# A nanobody against a DUF1292 domain-containing protein

A histidine on one strand of the target, a DUF1292 domain-containing protein, lies among the aromatic side chains of the nanobody examined here. The structures are computed rather than measured, and so is every outcome, which comes from comparing how predicted interfaces score.

Target sequence: MTVSIMDAAMTYTKEDGYVGKVQFSVEGHAHEYEITLHSKRGTDWGYGLFFLNESGKEEQLEQVEDELEENDELFDQLVQAAKDKLAP

Starting nanobody: EVQLVESGGGLVKPGGSLRLSCAASGFTDDDGWMAWFRQAPGKEREFVSAIWLDEVTYYADSVKGRFTISRDNAKNSLYLQMNSLRAEDTAVYYCARTDRTGAFTSAKNYDYWGQGTLVTVSS

Predicted structure:
């Protein structure tokens, strides 16, 4: 799965911990995605995957979710892209 | 003992409102997700809304602008304010919690579930 990162951001607050967002496209998919990333301590990450603008094909979104669950390198790439935007 | 107990379900006319509550007990209140899912007869449980820690909230497209999730950490309670209810909102609504990593929109990632509360939207 070939992924192109379009934008990334991350914030930290005491109340909500680390909250990240990465907008990306997938080669051959009809619509773009946004992943939200959540961690209290910055080490264990939960996520939500959404269409960025308009809803696309649910089967393609499920393919991306399956890839994120099975491909640690891809997931870590998205996490790192968001972490790189965190202000010191 | 860990428990989640939903309340507030009932019969309501289209366009009406209901507020669901979920009382949580036995948790040490850590880094988990809390969420609402719903299940209509003959269908799979589907994601409705989730809240991360204090204020970060997410909604399924079908309920955006009509439903509001909130929590009261002092009372260990989760709420779902449902406005502009439609017939297709008829379902059993479940409160859920997970402390695990993974997709917060996937029911399989939630370890704790309430018994469910029935919401019927009908004329």
């Amino acid at each position: 799965m070939t992924v192109s990162i379009m934008d990334a951001a991350m914030t930290y607050t005491k109340e909500d911990g680390y909250v990240g967002k990465v907008q990306f496209s997938v080669e051959g998919h009809a619509h773009e995605y946004e992943i939200t990333l959540h961690s209290k301590r910055g080490t264990d990450w939960g996520y939500g995957l959404f269409f960025l603008n308009e809803s696309g094909k649910e089967e393609q979104l499920e393919q991306v979710e399956d890839e994120l669950e099975e491909n640690d390198e891809l997931f870590d790439q998205l996490v790192q892209a968001a972490k790189d935007k965190l202000a010191p | 003992e860990v428990q989640l107990v939903e309340s507030g379900g009932g019969l309501v006319k289209p366009g009406g409102s209901l507020r669901l509550s979920c009382a949580a007990s036995g948790f040490t209140d850590d880094d988990g997700w809390m969420a609402w899912f719903r299940q209509a007869p003959g269908k799979e449980r589907e994601f409705v809304s989730a809240i991360w820690l204090d204020e970060v909230t997410y909604y399924a497209d079908s309920v955006k602008g009509r439903f509001t999730i909130s929590r009261d950490n002092a009372k260990n309670s989760l709420y779902l304010q449902m406005n502009s209810l439609r017939a297709e909102d008829t379902a059993v609504y479940y409160c859920a919690r997970t402390d695990r990593t993974g997709a917060f929109t996937s029911a399989k990632n939630y370890d704790y579930w309430g018994q469910g509360t029935l919401v019927t939207v009908s004329s």

Residues are numbered sequentially along each chain, not by an antibody scheme. The histidine, target His38, meets the binder's Trp33 from CDR1, Trp52 and Tyr58 from CDR2, and Phe104 from CDR3. CDR2 also touches target Asp16, while CDR3 forms backbone hydrogen bonds with target Tyr47. Each mutant is compared with the template, the best design so far, which is initially the starting nanobody.

## Tyrosine 58 to isoleucine

Changing the binder's tyrosine 58 to isoleucine gives a far lower predicted affinity. The tyrosine, in CDR2, rests against target Thr36, His38 and Phe50 and hydrogen-bonds to the histidine. The mutant cannot be placed reliably on the target, so its contacts are unknown, but isoleucine offers neither a flat ring nor a hydroxyl.

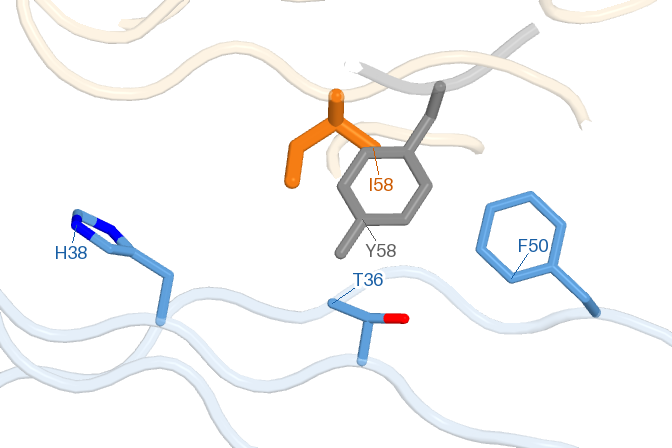
Tyrosine 58 to isoleucine, with the old side chain in gray, the new one in orange, and target Thr36, His38 and Phe50 in blue. These views use one predicted model apiece and draw its polar contacts as dashes; only those that persist from model to model count as bonds in the text.

## Aspartate 54 to leucine

The replacement of aspartate 54 by leucine leaves predicted affinity about the same. This CDR2 residue bonds to target Asp16 through its backbone, whereas leucine only grazes it, and binder Glu55 now lies near the like charge of Asp16. The backbone bond appears dispensable. The template keeps aspartate.

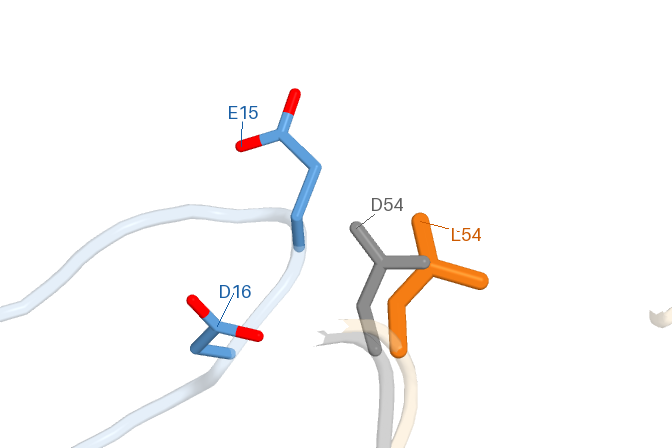
Aspartate 54 to leucine, beside target Glu15 and Asp16.

## Tyrosine 58 to valine

The tyrosine 58 to valine mutant is inferior by the score. As with isoleucine, no trustworthy arrangement of the complex emerges. A short, branched side chain presumably cannot span target Thr36, His38 and Phe50, and it has no group with which to hydrogen-bond to the histidine.

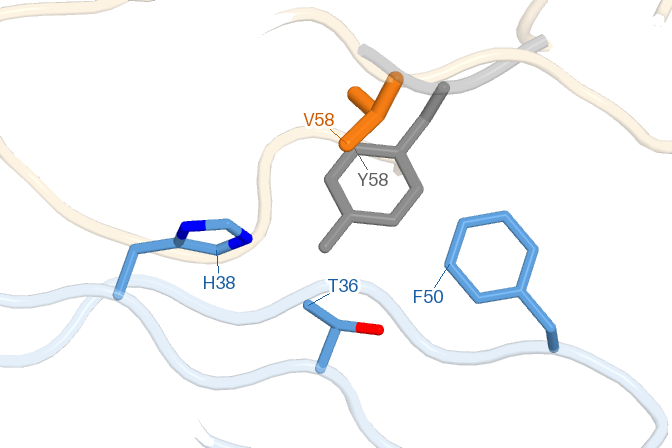
Tyrosine 58 to valine, with target Thr36, His38 and Phe50.

## Glutamate 55 to histidine

Glutamate 55 to histidine, in CDR2, scores level with the template and is not retained. Glutamate's backbone hydrogen bond to target Asp16 gives way to a bond from the histidine, while binder Asp54 loses its own. Removing a negative charge near an aspartate might seem helpful, but any benefit may be offset by that loss.

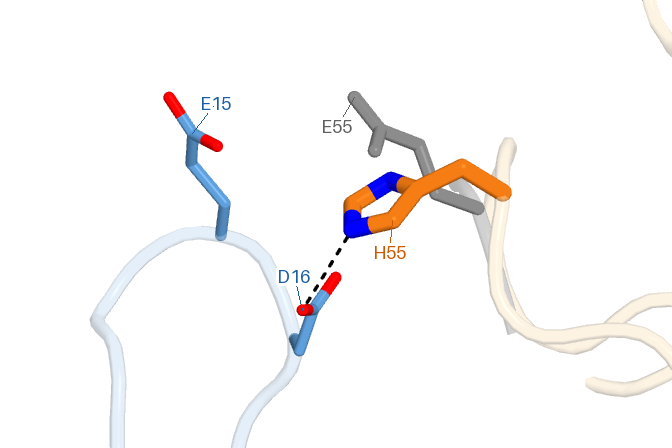
Glutamate 55 to histidine, near target Glu15 and Asp16.

## Glycine 102 to methionine

Predicted affinity hardly moves on changing glycine 102 to methionine. The CDR3 glycine shares a backbone hydrogen bond with target Tyr47; methionine gives this up and lies against Glu69 on a target helix. One contact seems to compensate for the other, and glycine stays.

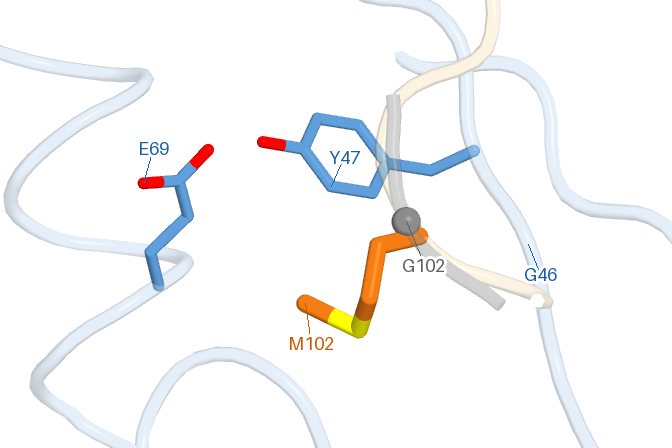
Glycine 102 to methionine, with target Gly46, Tyr47 and Glu69.

## Tryptophan 52 to leucine

Tryptophan 52 to leucine is about equal by the score, so the template stands. The CDR2 tryptophan covers target His38, Ser39 and Lys40 and bonds to the Asp16 backbone. Leucine keeps only the His38 contact.

The surroundings also shift. Binder Asp31 loses its hold on target Lys40 and Arg41, and binder Glu44 approaches the like-charged target Glu62. New packing of binder Trp33 on target Gly46, and of binder Leu53 on His38, may make up the difference.

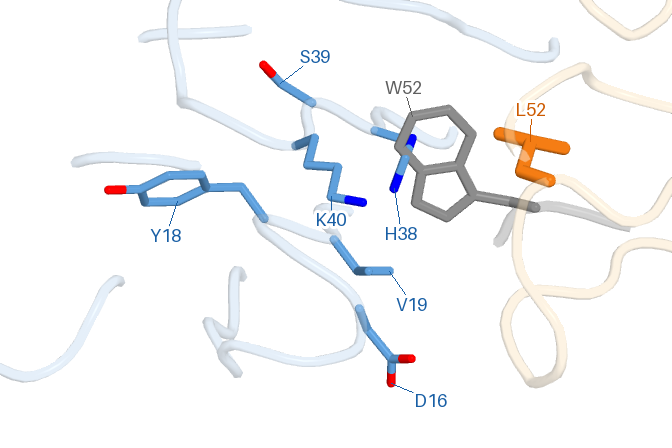
Tryptophan 52 to leucine, among target Asp16, Tyr18, Val19, His38, Ser39 and Lys40.

## Aspartate 31 to leucine

Changing aspartate 31 to leucine has little effect on predicted affinity, and the mutant is set aside. The CDR1 aspartate forms salt bridges with target Lys40 and Arg41. Leucine finds no lasting partner, and the bond from binder Asp61 to target Ser55 also disappears. These polar links may contribute little, as is common where water competes for them.

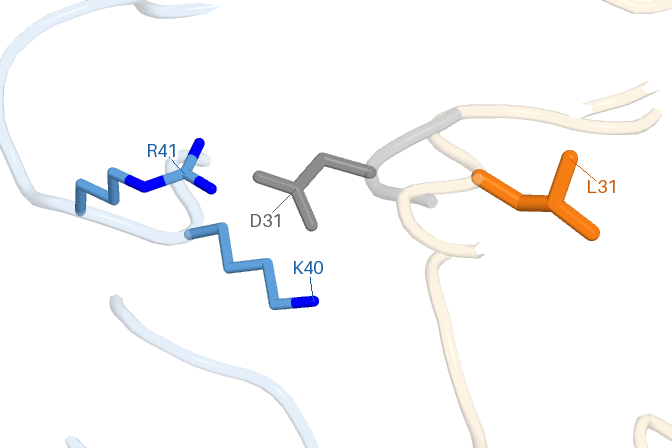
Aspartate 31 to leucine, with target Lys40 and Arg41.

## Tryptophan 52 to asparagine

With tryptophan 52 changed to asparagine, predicted affinity is lower. The modelled complex is too uncertain to show what becomes of the packing on target His38, Ser39 and Lys40. Since leucine is tolerated here, the likely need is for nonpolar bulk, which a small amide lacks.

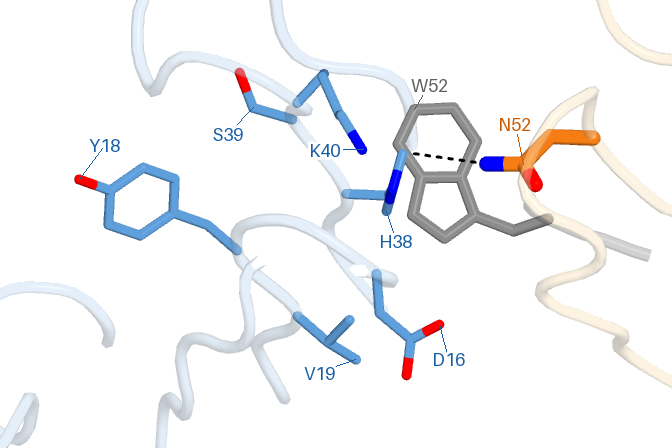
Tryptophan 52 to asparagine, among target Asp16, Tyr18, Val19, His38, Ser39 and Lys40.

## Aspartate 31 to tyrosine

Aspartate 31 to tyrosine roughly ties with the template by the score and is not adopted. Tyrosine still leans on target Lys40 but forms no salt bridges, and binder Asp54 loses its backbone bond to target Asp16. Together with the leucine mutant, this suggests that position 31 needs no charge.

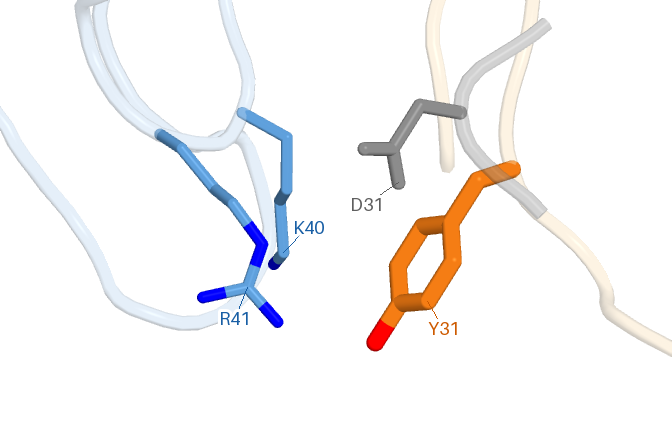
Aspartate 31 to tyrosine, beside target Lys40 and Arg41.

## Glycine 102 to leucine

The glycine 102 to leucine mutant has essentially unchanged predicted affinity. Its backbone bond to target Tyr47 survives, although neighbouring binder Thr101 no longer rests on target Asp44. There appears to be room for a side chain here without any reward for it, and glycine remains.

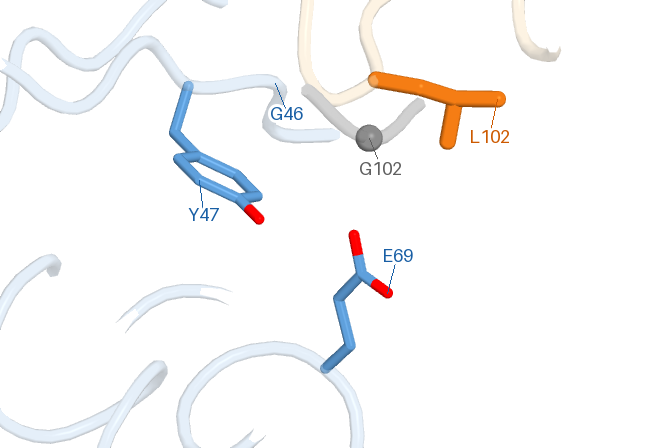
Glycine 102 to leucine, with target Gly46, Tyr47 and Glu69.

## Threonine 101 to proline

Threonine 101 to proline is superior by the score, and this mutant becomes the template. In CDR3, threonine touches the target loop residues Asp44 and Trp45. Proline keeps only Asp44, and the salt bridge from binder Asp31 to target Arg41 is lost, so the contacts do not explain the gain. Proline restricts the backbone and may hold CDR3 in a shape suited to the target strand.

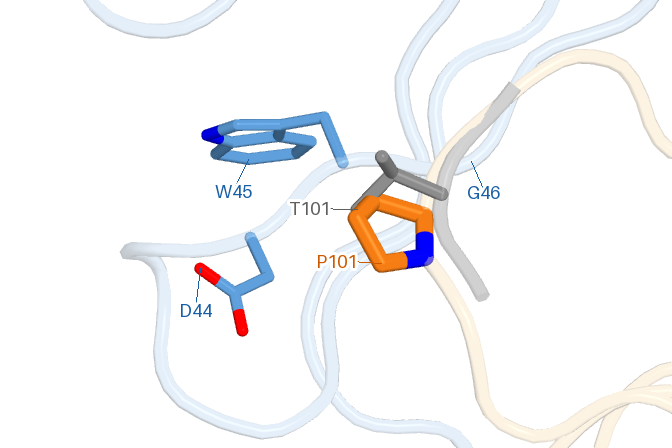
Threonine 101 to proline, next to target Asp44, Trp45 and Gly46.

## Tyrosine 58 to arginine

On the Pro101 template, tyrosine 58 to arginine lowers predicted affinity. Arginine merely brushes target Val19, Thr36 and His38, without the tyrosine's hydrogen bond or its packing on Phe50. Binder Trp52 and Asp54 also lose their bonds to target Asp16, and binder Val56 parts from Val19. A flexible, charged chain seems a poor substitute for the ring, despite its size.

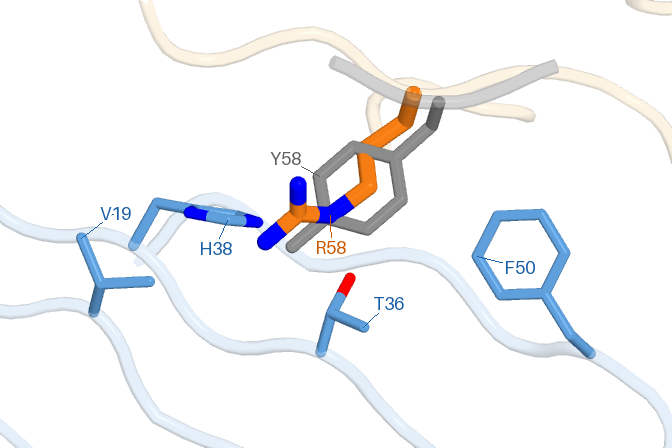
Tyrosine 58 to arginine, with target Val19, Thr36, His38 and Phe50.

## Alanine 103 to serine

Predicted affinity is higher after changing alanine 103 to serine, which joins Pro101 in the template. Both side chains sit against target Tyr47 from CDR3. Elsewhere, binder Asp54 loses its backbone bond to target Asp16, and binder Val56 its contact with target Val19. The hydroxyl may suit the local polarity, but no new contact accounts for the improvement.

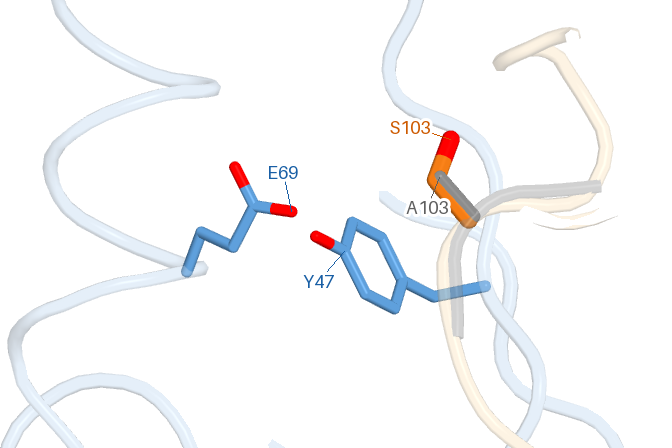
Alanine 103 to serine, near target Tyr47 and Glu69.

## Valine 56 to tyrosine

Valine 56 to tyrosine proves superior by the score and is carried forward with Pro101 and Ser103. The CDR2 valine packs only against target Asp16. Tyrosine hydrogen-bonds to that residue and extends over target Val19 and His38. This broader coverage apparently outweighs the loss of binder Asp31's salt bridge to target Lys40 and of binder Trp52's contacts with target Asp16 and Ser39.

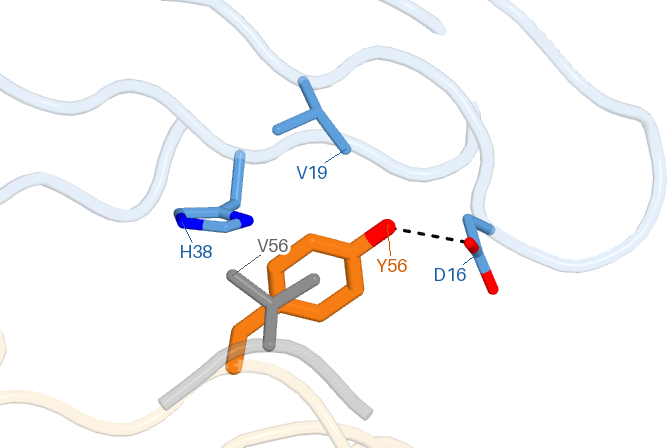
Valine 56 to tyrosine, with target Asp16, Val19 and His38.

## Glycine 102 to aspartate

Glycine 102 to aspartate makes no appreciable difference to predicted affinity and is not kept. In this template the glycine has backbone bonds to both Trp45 and Tyr47 of the target. Aspartate preserves them, and binder Pro101 gains contact with Trp45. The position seems to work through its main chain, largely indifferent to the side chain.

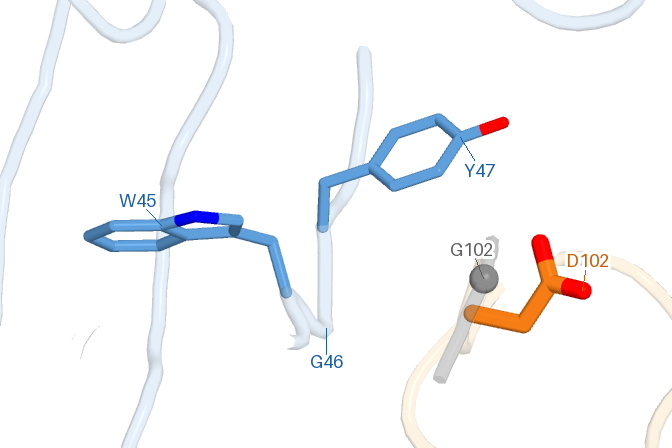
Glycine 102 to aspartate, alongside target Trp45, Gly46 and Tyr47.

## Tyrosine 56 to phenylalanine

By the score, tyrosine 56 to phenylalanine is on a par with the template. The ring still covers target Asp16, Val19 and His38, though the hydrogen bond to Asp16 goes with the hydroxyl. Packing is therefore the likelier source of tyrosine's advantage over valine. Tyr56 is retained.

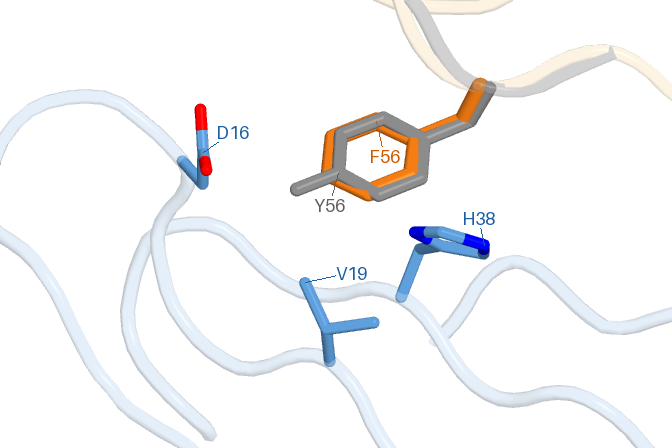
Tyrosine 56 to phenylalanine, with target Asp16, Val19 and His38.

## Tyrosine 59 to glycine

Cutting tyrosine 59 to glycine leaves predicted affinity much as it is, and the template is unaltered. Either residue makes only glancing contact with target Phe50. Although it adjoins Tyr58 in CDR2, this ring seems to add little to the interface.

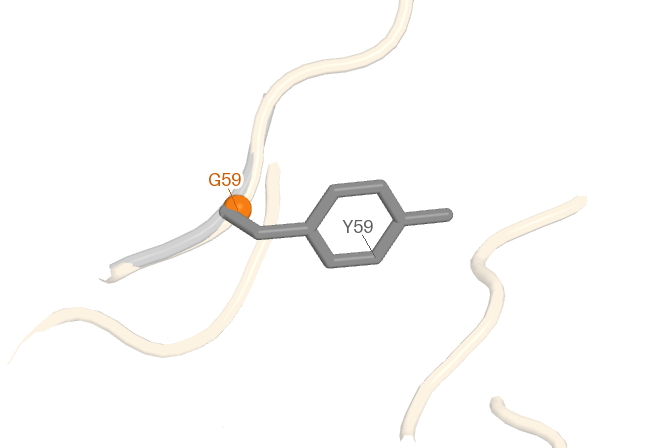
Tyrosine 59 to glycine, with no target residue near enough to be drawn.

## Tyrosine 56 to lysine

The tyrosine 56 to lysine mutant is inferior by the score. Lysine reaches target Val19 and His38 but loses both the packing and the hydrogen bond at Asp16. Despite their opposite charges, no salt bridge appears. A rigid ring probably fills this spot better than a mobile, charged chain.

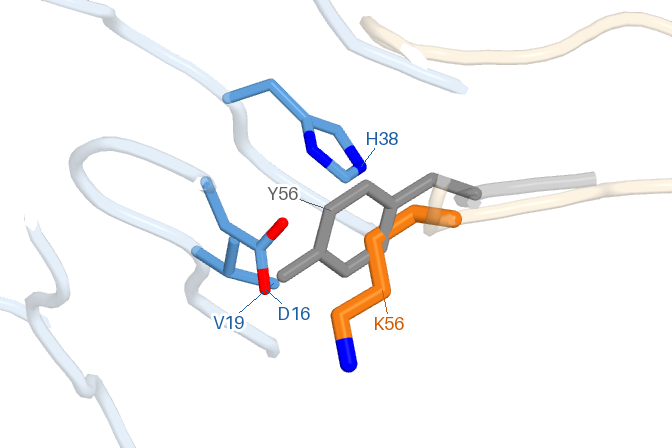
Tyrosine 56 to lysine, beside target Asp16, Val19 and His38.

## Tyrosine 58 to asparagine

Changing tyrosine 58 to asparagine makes predicted affinity much lower. Asparagine retains contact with target Phe50 but loses Thr36 and His38, including the hydrogen bond. A polar group alone appears insufficient without a ring to carry it across the surface.

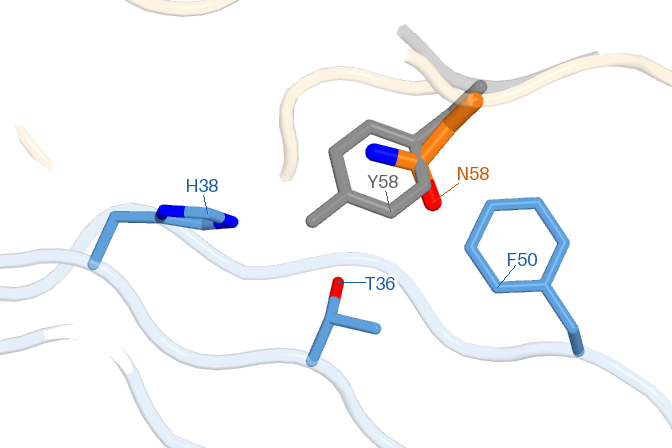
Tyrosine 58 to asparagine, with target Thr36, His38 and Phe50.

## The resulting nanobody

The best design combines threonine 101 to proline, alanine 103 to serine and valine 56 to tyrosine. It is far superior to the starting nanobody by the score, and its interface is predicted with confidence.

Final sequence: EVQLVESGGGLVKPGGSLRLSCAASGFTDDDGWMAWFRQAPGKEREFVSAIWLDEYTYYADSVKGRFTISRDNAKNSLYLQMNSLRAEDTAVYYCARTDRPGSFTSAKNYDYWGQGTLVTVSS

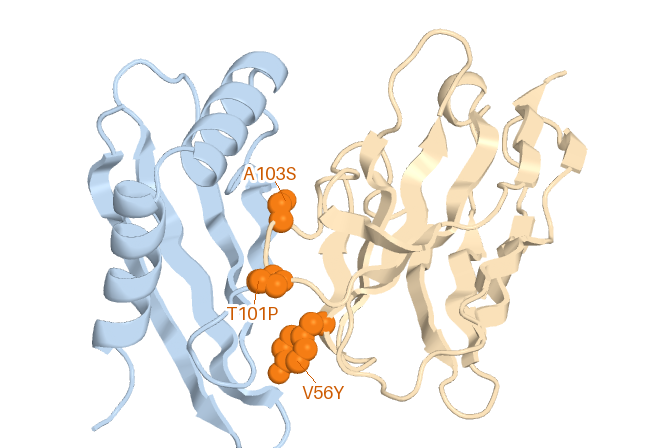
The whole final complex, with the target in pale blue, the binder in pale orange and the side chains that differ from the start as orange spheres.

## What the target wants from a binder

The predictions favor aromatic rings around target His38. Binder position 58 is best served by tyrosine, which spans target Thr36, His38 and Phe50. Position 56 takes tyrosine or phenylalanine, covering target Asp16, Val19 and His38, and position 52 accepts the nonpolar bulk of tryptophan or leucine.

In CDR3, they favor proline at 101 and serine at 103, in a segment whose backbone pairs with target Trp45 and Tyr47. Binder Phe104 and Thr105 lie against target Phe50, and binder Trp33 against His38, though no replacement tests their importance.

The replacements to avoid are isoleucine, valine, arginine or asparagine at binder position 58, asparagine at 52 and lysine at 56. Those tried at 31, 54, 55, 59 and 102 are tolerated without benefit. On this surface, predicted affinity appears to depend more on well-placed rings than on salt bridges.